The target is a bacterial protein containing an AMP-activated protein kinase glycogen-binding domain, and the sequence here may be just one domain of it. Its site combines strands and loops bearing aromatic, aliphatic and charged side chains.

Target sequence: MAETPQKPKKVRFEYPVPAGEVLLVGDFTQWESVVIKLKRGRKTAWQVDVSLSPGRYEYRFIVDGTWTDDPACDSRSPNEFGGVNCVRVVT

Starting binder, an 87-residue miniprotein: GEYVRLSPARTIRIQAAAVRQRGIKAEAPLELLEAFARSEAPSEESREEVLRRAEEVRESIRRHGSPEFAERIYNNLREAIEEAYSR

Modelled complex:
């Protein structure tokens, strides 16, 4: 049975608040298993581009060791712990 | 952006933060695991003693009602501990 993956797209994640370190975690990193490090871009923004196929992804940031919502996320979904995760839909 | 596996010490700290943020009561084993992580080398503690702390964290998460999270945290802790002792 052949799997035909949809073509991945470059998806940008940004964290616009000053911090020492910003990590991206989500279902695509298996949450706590691996991380994606954001890089400090221009003066005020942490950012990273991630290759993701079309689909629905839940995520959060870890900012200086603290699990943190993306303040700019468009959509949120309840998680099993009584909080929420941010949602990114890639089309 | 590159997917990165952090050092054993940082991996342990990330797992502990995840457990604490969810309000799961596992203070004693988490504190001992974090102390192990700070040493950056195998302590006089045996691998089995440190792994037992990871098992205690798994039990605490399961008691909270989050079995999939419990297994994920445990597997990540176990792998980091085993890597630390294999150096």
């Amino acid at each position: 049975m052949a799997e035909t993956p949809q073509k991945p797209k470059k998806v940008r994640f940004e964290y616009p608040v000053p911090a020492g370190e910003v990590l991206l975690v989500g279902d695509f990193t298996q949450w706590e298993s691996v991380v994606i490090k954001l890089k400090r871009g221009r003066k005020t923004a942490w950012q990273v581009d991630v290759s993701l196929s079309p689909g629905r992804y839940e995520y959060r940031f870890i900012v200086d060791g603290t699990w943190t919502d993306d303040p700019a996320c468009d959509s949120r979904s309840p998680n099993e712990f009584g909080g929420v995760n941010c949602v990114r839909v890639v089309t | 952006g590159e997917y990165v596996r952090l050092s054993p010490a940082r991996t342990i700290r990330i797992q502990a933060a995840a457990v604490r943020q969810r309000g799961i009561k596992a203070e004693a084993p988490l504190e001992l695991l974090e102390a192990f992580a700070r040493s950056e080398a195998p302590s006089e503690e045996s691998r089995e003693e440190v792994l037992r702390r990871a098992e205690e964290v798994r039990e605490s998460i399961r008691r909270h009602g989050s079995p999939e999270f419990a297994e994920r945290i445990y597997n990540n802790l176990r792998e980091a501990i085993e890597e630390a002792y294999s150096r």

Target and binder are modeled together, so every structure and outcome here is a prediction, not a measurement. Each design changes the best sequence so far, called the parent sequence. Residues belong to the binder unless marked as the target's.

Design 1 changes Glu2 to Tyr, Arg10 to Ile and Arg72 to Tyr. Glu2 grazes target Val35, Ile36 and Lys37. Arg10, in helix 1, forms a salt bridge with target Glu21. Arg72, in helix 4, forms one with target Glu32 and rests on target Trp31. How does this design fare?

Result: It is predicted to fare far worse, with no reliable pose. Losing the positive partners of these glutamates may be responsible.

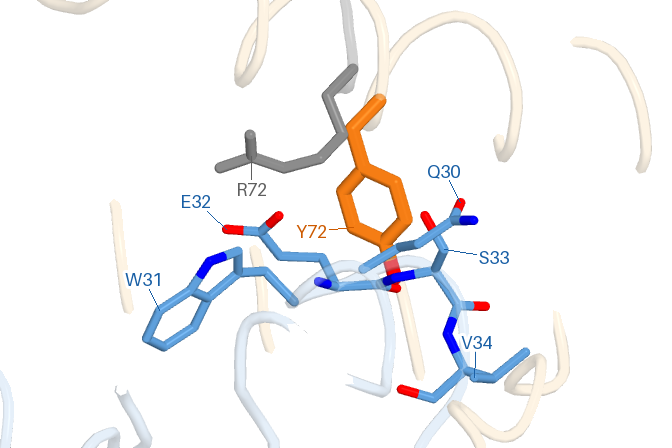
Arg72 to Tyr, overlaid on the parent pose near target Trp31 and Glu32, with the old side chain gray, the new one orange and target residues blue. Throughout, dashed lines are the polar contacts of just the one model drawn; the text follows the consensus of the predictions, so the two can differ.

Design 2 changes Tyr3 to Phe, Arg10 to Ala and Ala18 to Asn. Tyr3, in the N-terminal loop, lies against target Phe28, Thr29, Val34 and Ile36. Arg10 pairs with target Glu21, and Ala18, in helix 1, meets target Glu32 and Trp67. Does this help or harm?

Result: It greatly harms predicted binding, and the placement is uncertain. The lost charge or crowding at position 18 could each contribute.

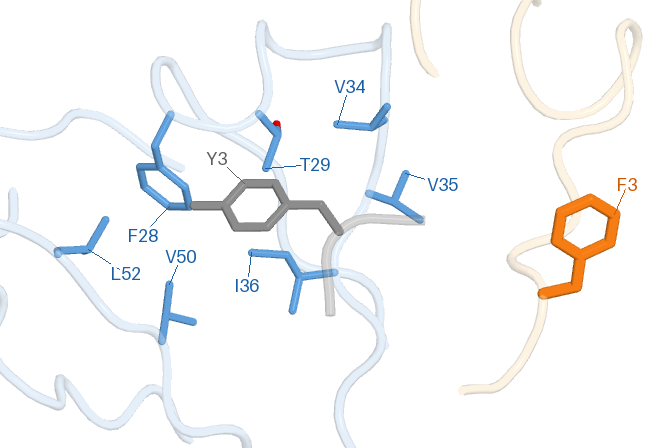
Tyr3 to Phe, overlaid on the parent pose near target Phe28, Thr29, Val34 and Ile36.

Design 3 changes Ile73 to His. This helix 4 isoleucine leans on target Glu32. What is the net effect?

Result: A large predicted loss, with no dependable pose. A flat, polar ring probably substitutes poorly for isoleucine's branched hydrocarbon here.

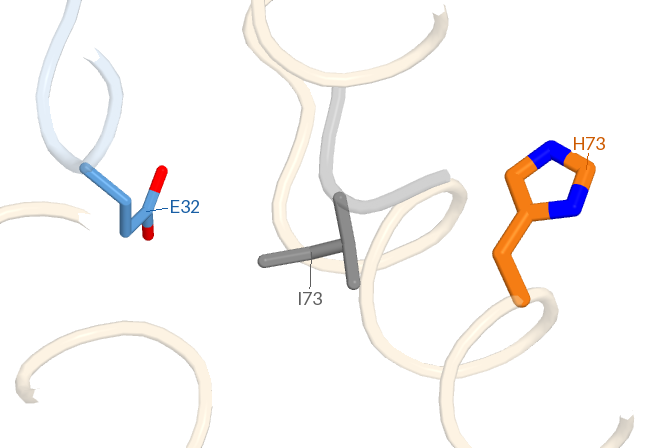
Ile73 to His, overlaid on the parent pose beside target Glu32.

Design 4 changes Gln21 to Asp, Ser66 to Gly and Glu79 to Arg. Gln21, in helix 1, rests on target Trp67, and loop residue Ser66 on target Phe81. Glu79, in helix 4, has no lasting target contact. How does it compare?

Result: It is predicted to fare far better and becomes the parent sequence. Asp21 and Arg79 make no lasting contact, and Gly66 only brushes target Glu80 and Phe81. Ile14 gains packing and a backbone hydrogen bond with target Trp67, while Ala18 and Arg22 lose contacts with target Glu32. These shifts do not clearly explain the gain, and no single change can be credited.

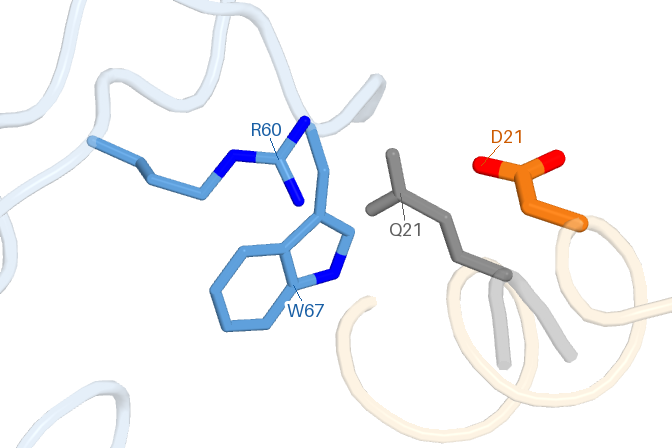
Gln21 to Asp, with target Arg60 and Trp67.

Design 5 changes Ala41 to Ser, in a loop without persistent target contact. Is this a help or a harm?

Result: It helps predicted binding, and the parent sequence now carries Ser41 too. The serine also stays off the target. Elsewhere, Asp21 gains a salt bridge with target Arg60, Tyr3 regains target Phe28, and Ile14 leaves target Glu32 and Trp67. Any influence is presumably indirect.

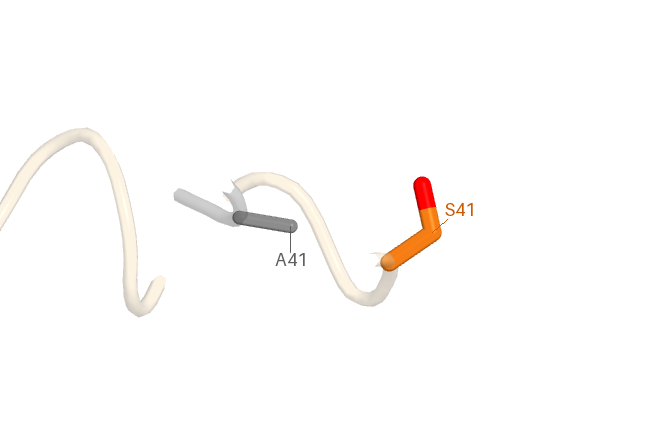
Ala41 to Ser, with the old binder overlaid on the new pose and no target residue close enough to draw.

Design 6 changes Ala18 to Ile. The alanine's methyl group sits against target Glu32 and Trp67. What happens to binding overall?

Result: A large loss is predicted, and the pose is unreliable. The space probably cannot hold a bigger side chain.

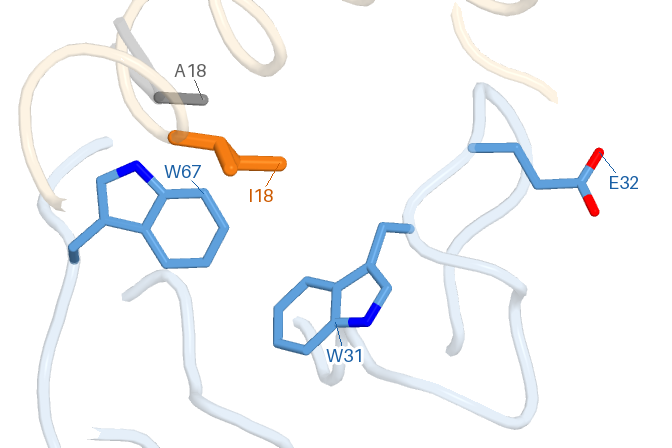
Ala18 to Ile, with target Trp31, Glu32 and Trp67.

Design 7 changes Gln15 to Tyr. This helix 1 glutamine lies against target Glu32 and hydrogen bonds to its backbone. How does the design fare?

Result: Far worse, by prediction. Tyr15 instead bonds to the backbone of target Trp31 and packs against target Trp67. The N-terminal loop gains backbone bonds, but Tyr3 loses target Phe28 and Asp21 loses target Trp67. The ring may push the binder into a poorer fit.

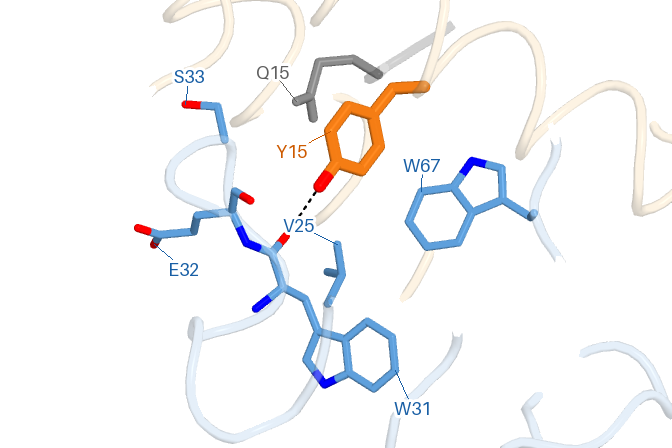
Gln15 to Tyr, with target Trp31, Glu32 and Trp67.

Design 8 changes Glu2 to Ser. The glutamate only skims target Val35, Ile36 and Lys37. Does this help or harm?

Result: Neither, really. Predicted binding is about the same, and the parent sequence stays. Ser2 skims the same residues, suggesting that the charge here matters little.

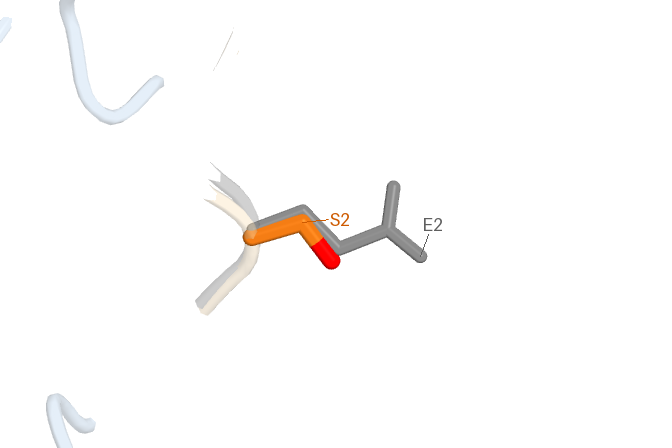
Glu2 to Ser, with no target residue close enough to draw.

Design 9 changes Arg72 to Glu. The arginine lies along target Trp31 and Glu32, forming a salt bridge with the latter. What is the net effect?

Result: A large loss in predicted binding, without a trustworthy pose. Reversing the charge probably turns attraction to target Glu32 into repulsion.

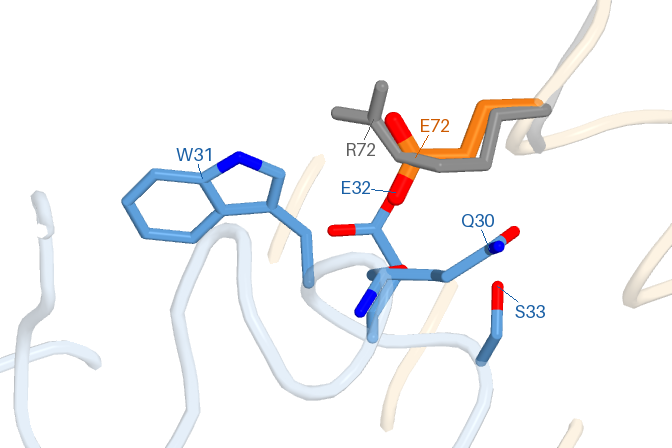
Arg72 to Glu, overlaid on the parent pose near target Trp31 and Glu32.

Design 10 changes Glu2 to Leu, Ala17 to Ile and Asp21 to Glu. Glu2 grazes target Val35 through Lys37, and Ala17, in helix 1, grazes target Gly65 and Trp67. Asp21 pairs with target Arg60 and touches target Trp67. How does it compare?

Result: It is predicted to fare much worse. Leu2 packs against target Ile36 and Val50, Ile17 presses on target Gly65 and Trp67, and Glu21 keeps the aspartate's contacts. However, Gly1 loses its backbone hydrogen bond with target Asp49, and Gln15 its packing on target Glu32. The added bulk may displace useful contacts.

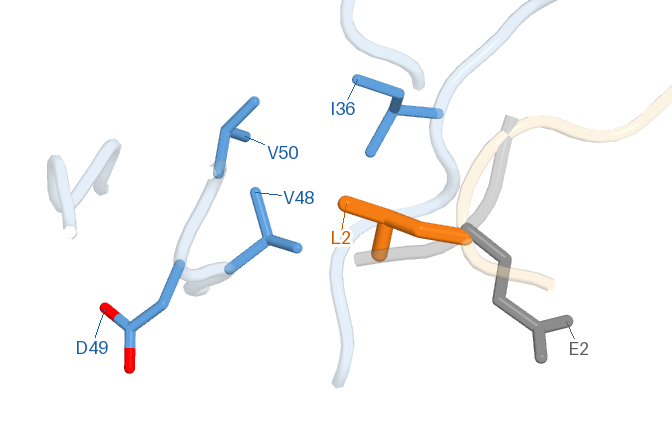
Glu2 to Leu, with target Ile36, Asp49 and Val50.

Design 11 changes Arg10 to Lys, Phe69 to Arg and Arg72 to Ala. Arg10 pairs with target Glu21, close to the like-charged target Lys37. Phe69, in helix 4, meets target Phe81, and Arg72 holds target Trp31 and Glu32. Help or harm?

Result: Considerable harm is predicted. Lys10 keeps its salt bridge, while Ala72 loses contact. Arg69 touches target Trp31 and Phe81 and, along with Arg22, pairs with target Glu32. Relocating the charge apparently cannot replace the original aromatic and arginine arrangement.

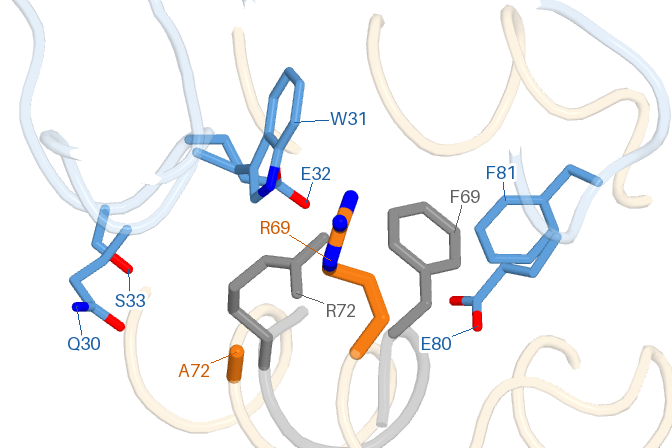
Phe69 to Arg and Arg72 to Ala, with target Trp31, Glu32 and Phe81.

Design 12 changes Tyr3 to Ser, Arg5 to Ile and Leu6 to Trp, all in the N-terminal loop. Tyr3 covers target Phe28, Thr29, Val34 and Ile36, Arg5 brushes target Val34, and Leu6 rests on target Val35. What is the overall effect?

Result: A large predicted loss. Ser3 retains only target Val34, Ile5 makes no lasting contact, and Trp6 reaches target Leu23 and Val35. Ile14 shifts off target Ile62. Uncovering the tyrosine's largely hydrophobic patch is a plausible cause.

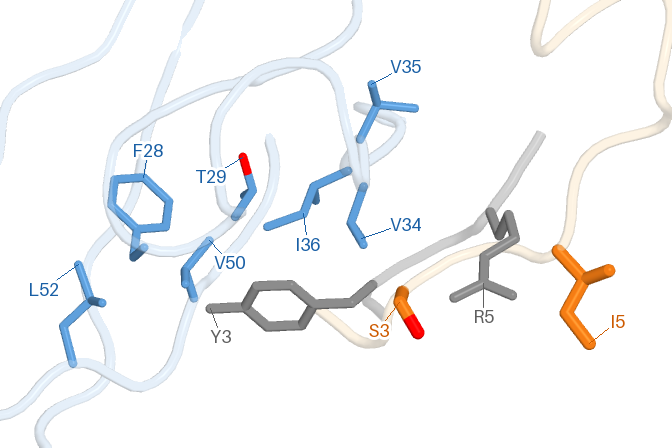
Tyr3 to Ser and Arg5 to Ile, with target Phe28, Thr29, Val34 and Ile36.

Design 13 changes Ala18 to Val, Arg22 to Trp and Arg72 to Lys. Ala18 meets target Glu32 and Trp67. Arg22, in helix 1, lies on target Trp67 and Phe81 near the like-charged target Arg60. Arg72 engages target Trp31 and Glu32. How does this fare?

Result: It is expected to fare far worse, with no convincing pose. Crowding at position 18 would fit design 6, though the other changes may contribute.

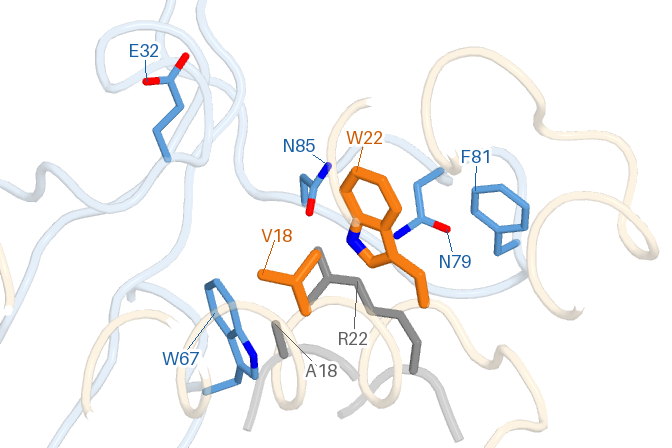
Arg22 to Trp and Ala18 to Val, with target Glu32, Trp67 and Phe81.

Design 14 changes Ala17 to Trp, Phe69 to Tyr and Asn76 to Leu. Ala17 skims target Gly65 and Trp67, Phe69 meets target Phe81, and Asn76, in helix 4, hydrogen bonds to target Ser33. Does this help or harm?

Result: It harms predicted binding severely, leaving the placement uncertain. Leucine's side chain cannot hydrogen bond, and tryptophan may be too large for position 17.

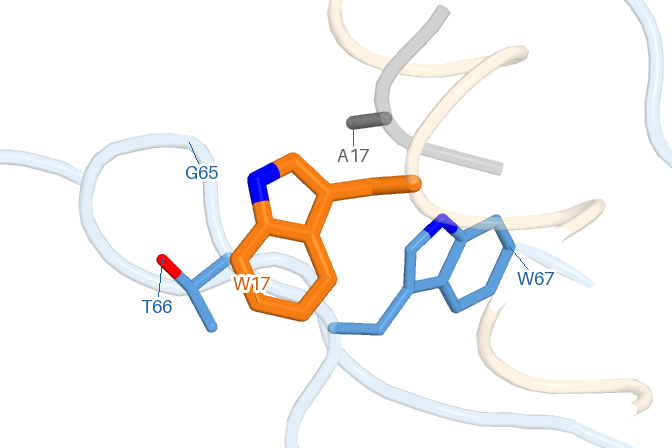
Ala17 to Trp, with target Gly65, Thr66 and Trp67.

Design 15 changes Val4 to Ile, Ala17 to Gln and Phe69 to Ala. Val4 pairs backbones with target Val35, Ala17 brushes target Gly65 and Trp67, and Phe69 rests on target Phe81. What is the net effect?

Result: A large loss is predicted. Ile4 keeps the backbone bond and adds packing on target Val35 and Lys37, while Gln17 meets target Trp67. Ala69 touches target Glu80 and Phe81, its backbone bonding to the former. Asp21 loses target Arg60 and Trp67, and Glu68 nears the like-charged target Glu80. Removing the ring may let the binder settle less favorably.

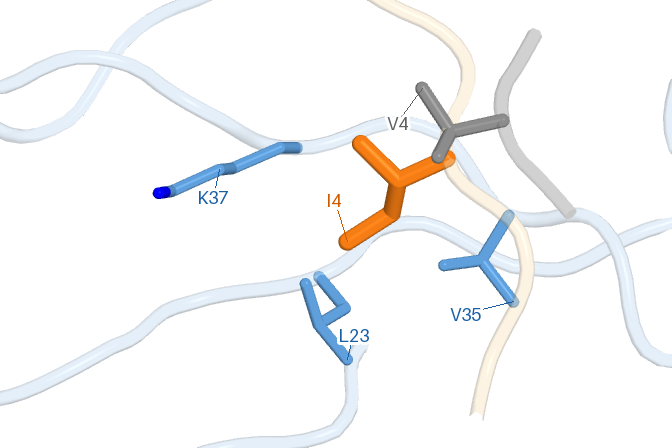
Val4 to Ile, with target Leu23, Val35 and Lys37.

Design 16 changes Tyr3 to Val, Arg22 to Leu and Arg79 to Thr. Tyr3 covers the patch around target Val34, Arg22 lies on target Trp67 and Phe81, and Arg79 now hydrogen bonds to the backbone of target Ser33. How does it compare?

Result: It fares far worse in prediction, with no reliable pose. Each replacement is shorter and may fall short of the old partners.

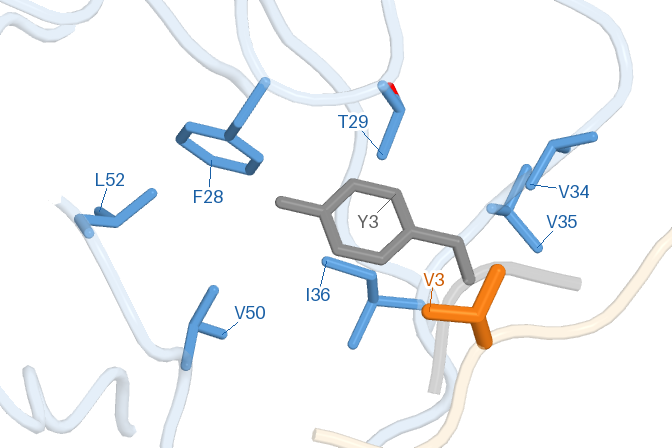
Tyr3 to Val, overlaid on the parent pose near target Phe28, Thr29, Val34 and Ile36.

Design 17 changes Ile61 to Glu, Phe69 to Met and Arg79 to Tyr. Ile61, in helix 3, grazes target Phe81, Phe69 packs against it, and Arg79 bonds to the backbone of target Ser33. Is this a help or a harm?

Result: A major harm to predicted binding, with the pose in doubt. Possible causes include lost ring packing and a new negative charge near target Glu80.

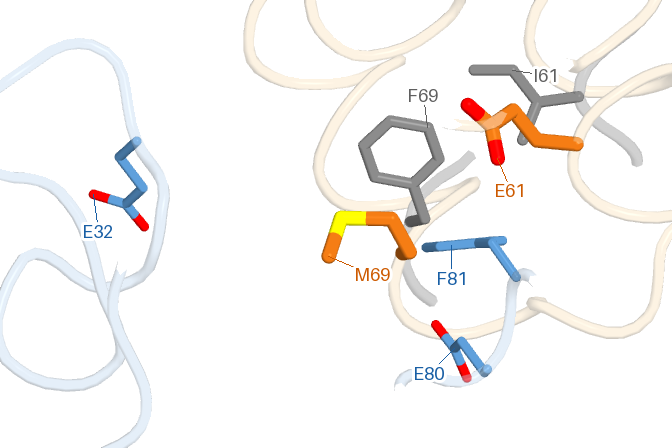
Phe69 to Met and Ile61 to Glu, overlaid on the parent pose near target Glu32, Glu80 and Phe81.

Design 18 changes Val4 to Glu, Thr11 to Leu and Ile24 to Gly. Val4 pairs backbones with target Val35, Thr11 in helix 1 has no lasting contact, and loop residue Ile24 rests on target Phe81. What happens overall?

Result: A large net loss is predicted. Glu4 keeps the backbone bond, Leu11 grazes target Glu32 and Ser33, and Gly24 loses contact. Gly1 also loses its bond to target Asp49. Reduced cover of target Phe81 and a shifted N-terminus may both matter.

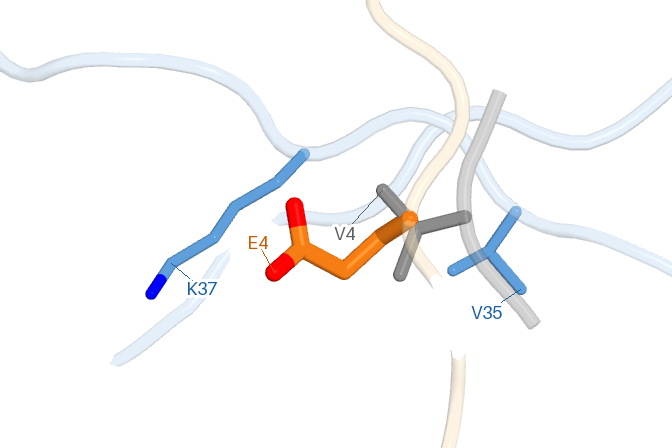
Val4 to Glu, with target Val35 and Lys37.

The best overall is design 5, carrying Gln21 to Asp, Ala41 to Ser, Ser66 to Gly and Glu79 to Arg. Its modeled interface is confident, and its predicted binding is far better than the starting binder's.

Final sequence: GEYVRLSPARTIRIQAAAVRDRGIKAEAPLELLEAFARSESPSEESREEVLRRAEEVRESIRRHGGPEFAERIYNNLRRAIEEAYSR

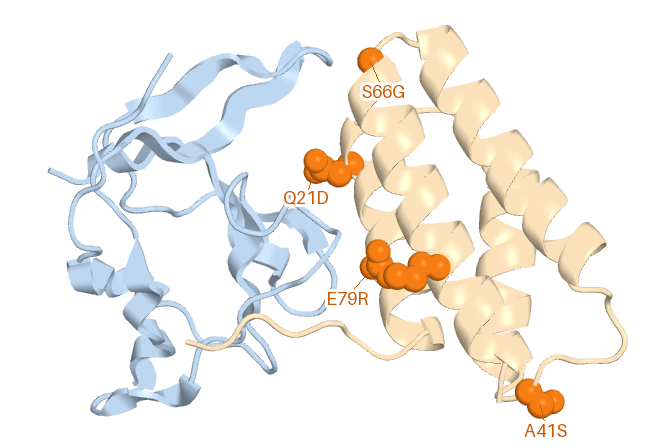
The final complex, with the target pale blue, the binder pale orange and the side chains that differ from the start as orange spheres.

The predictions favor a binder that surrounds target Glu32 closely. Changes made alone support a hydrogen-bonding Gln15, a small Ala18, a positive Arg72 and an aliphatic Ile73.

Other preferences are less certain because they rest on contacts and combined changes. The N-terminal loop pairs backbones with target Val35 and Asp49, while an aromatic Tyr3 covers the patch around target Val34. Hydrophobic Leu6 and Ile14 meet target Val35 and Ile62, and Phe69, Ile24 and the long Arg22 side chain cover target Phe81. Arg10 and Asp21 supply opposite charges for target Glu21 and Arg60, and Asn76 and Arg79 hydrogen bond to target Ser33.

Position 2 tolerates serine. The predictions argue against bulk at positions 15 and 18, and possibly 17, against histidine at 73 or a negative charge at 72, and against trading established contacts for extra hydrophobic packing.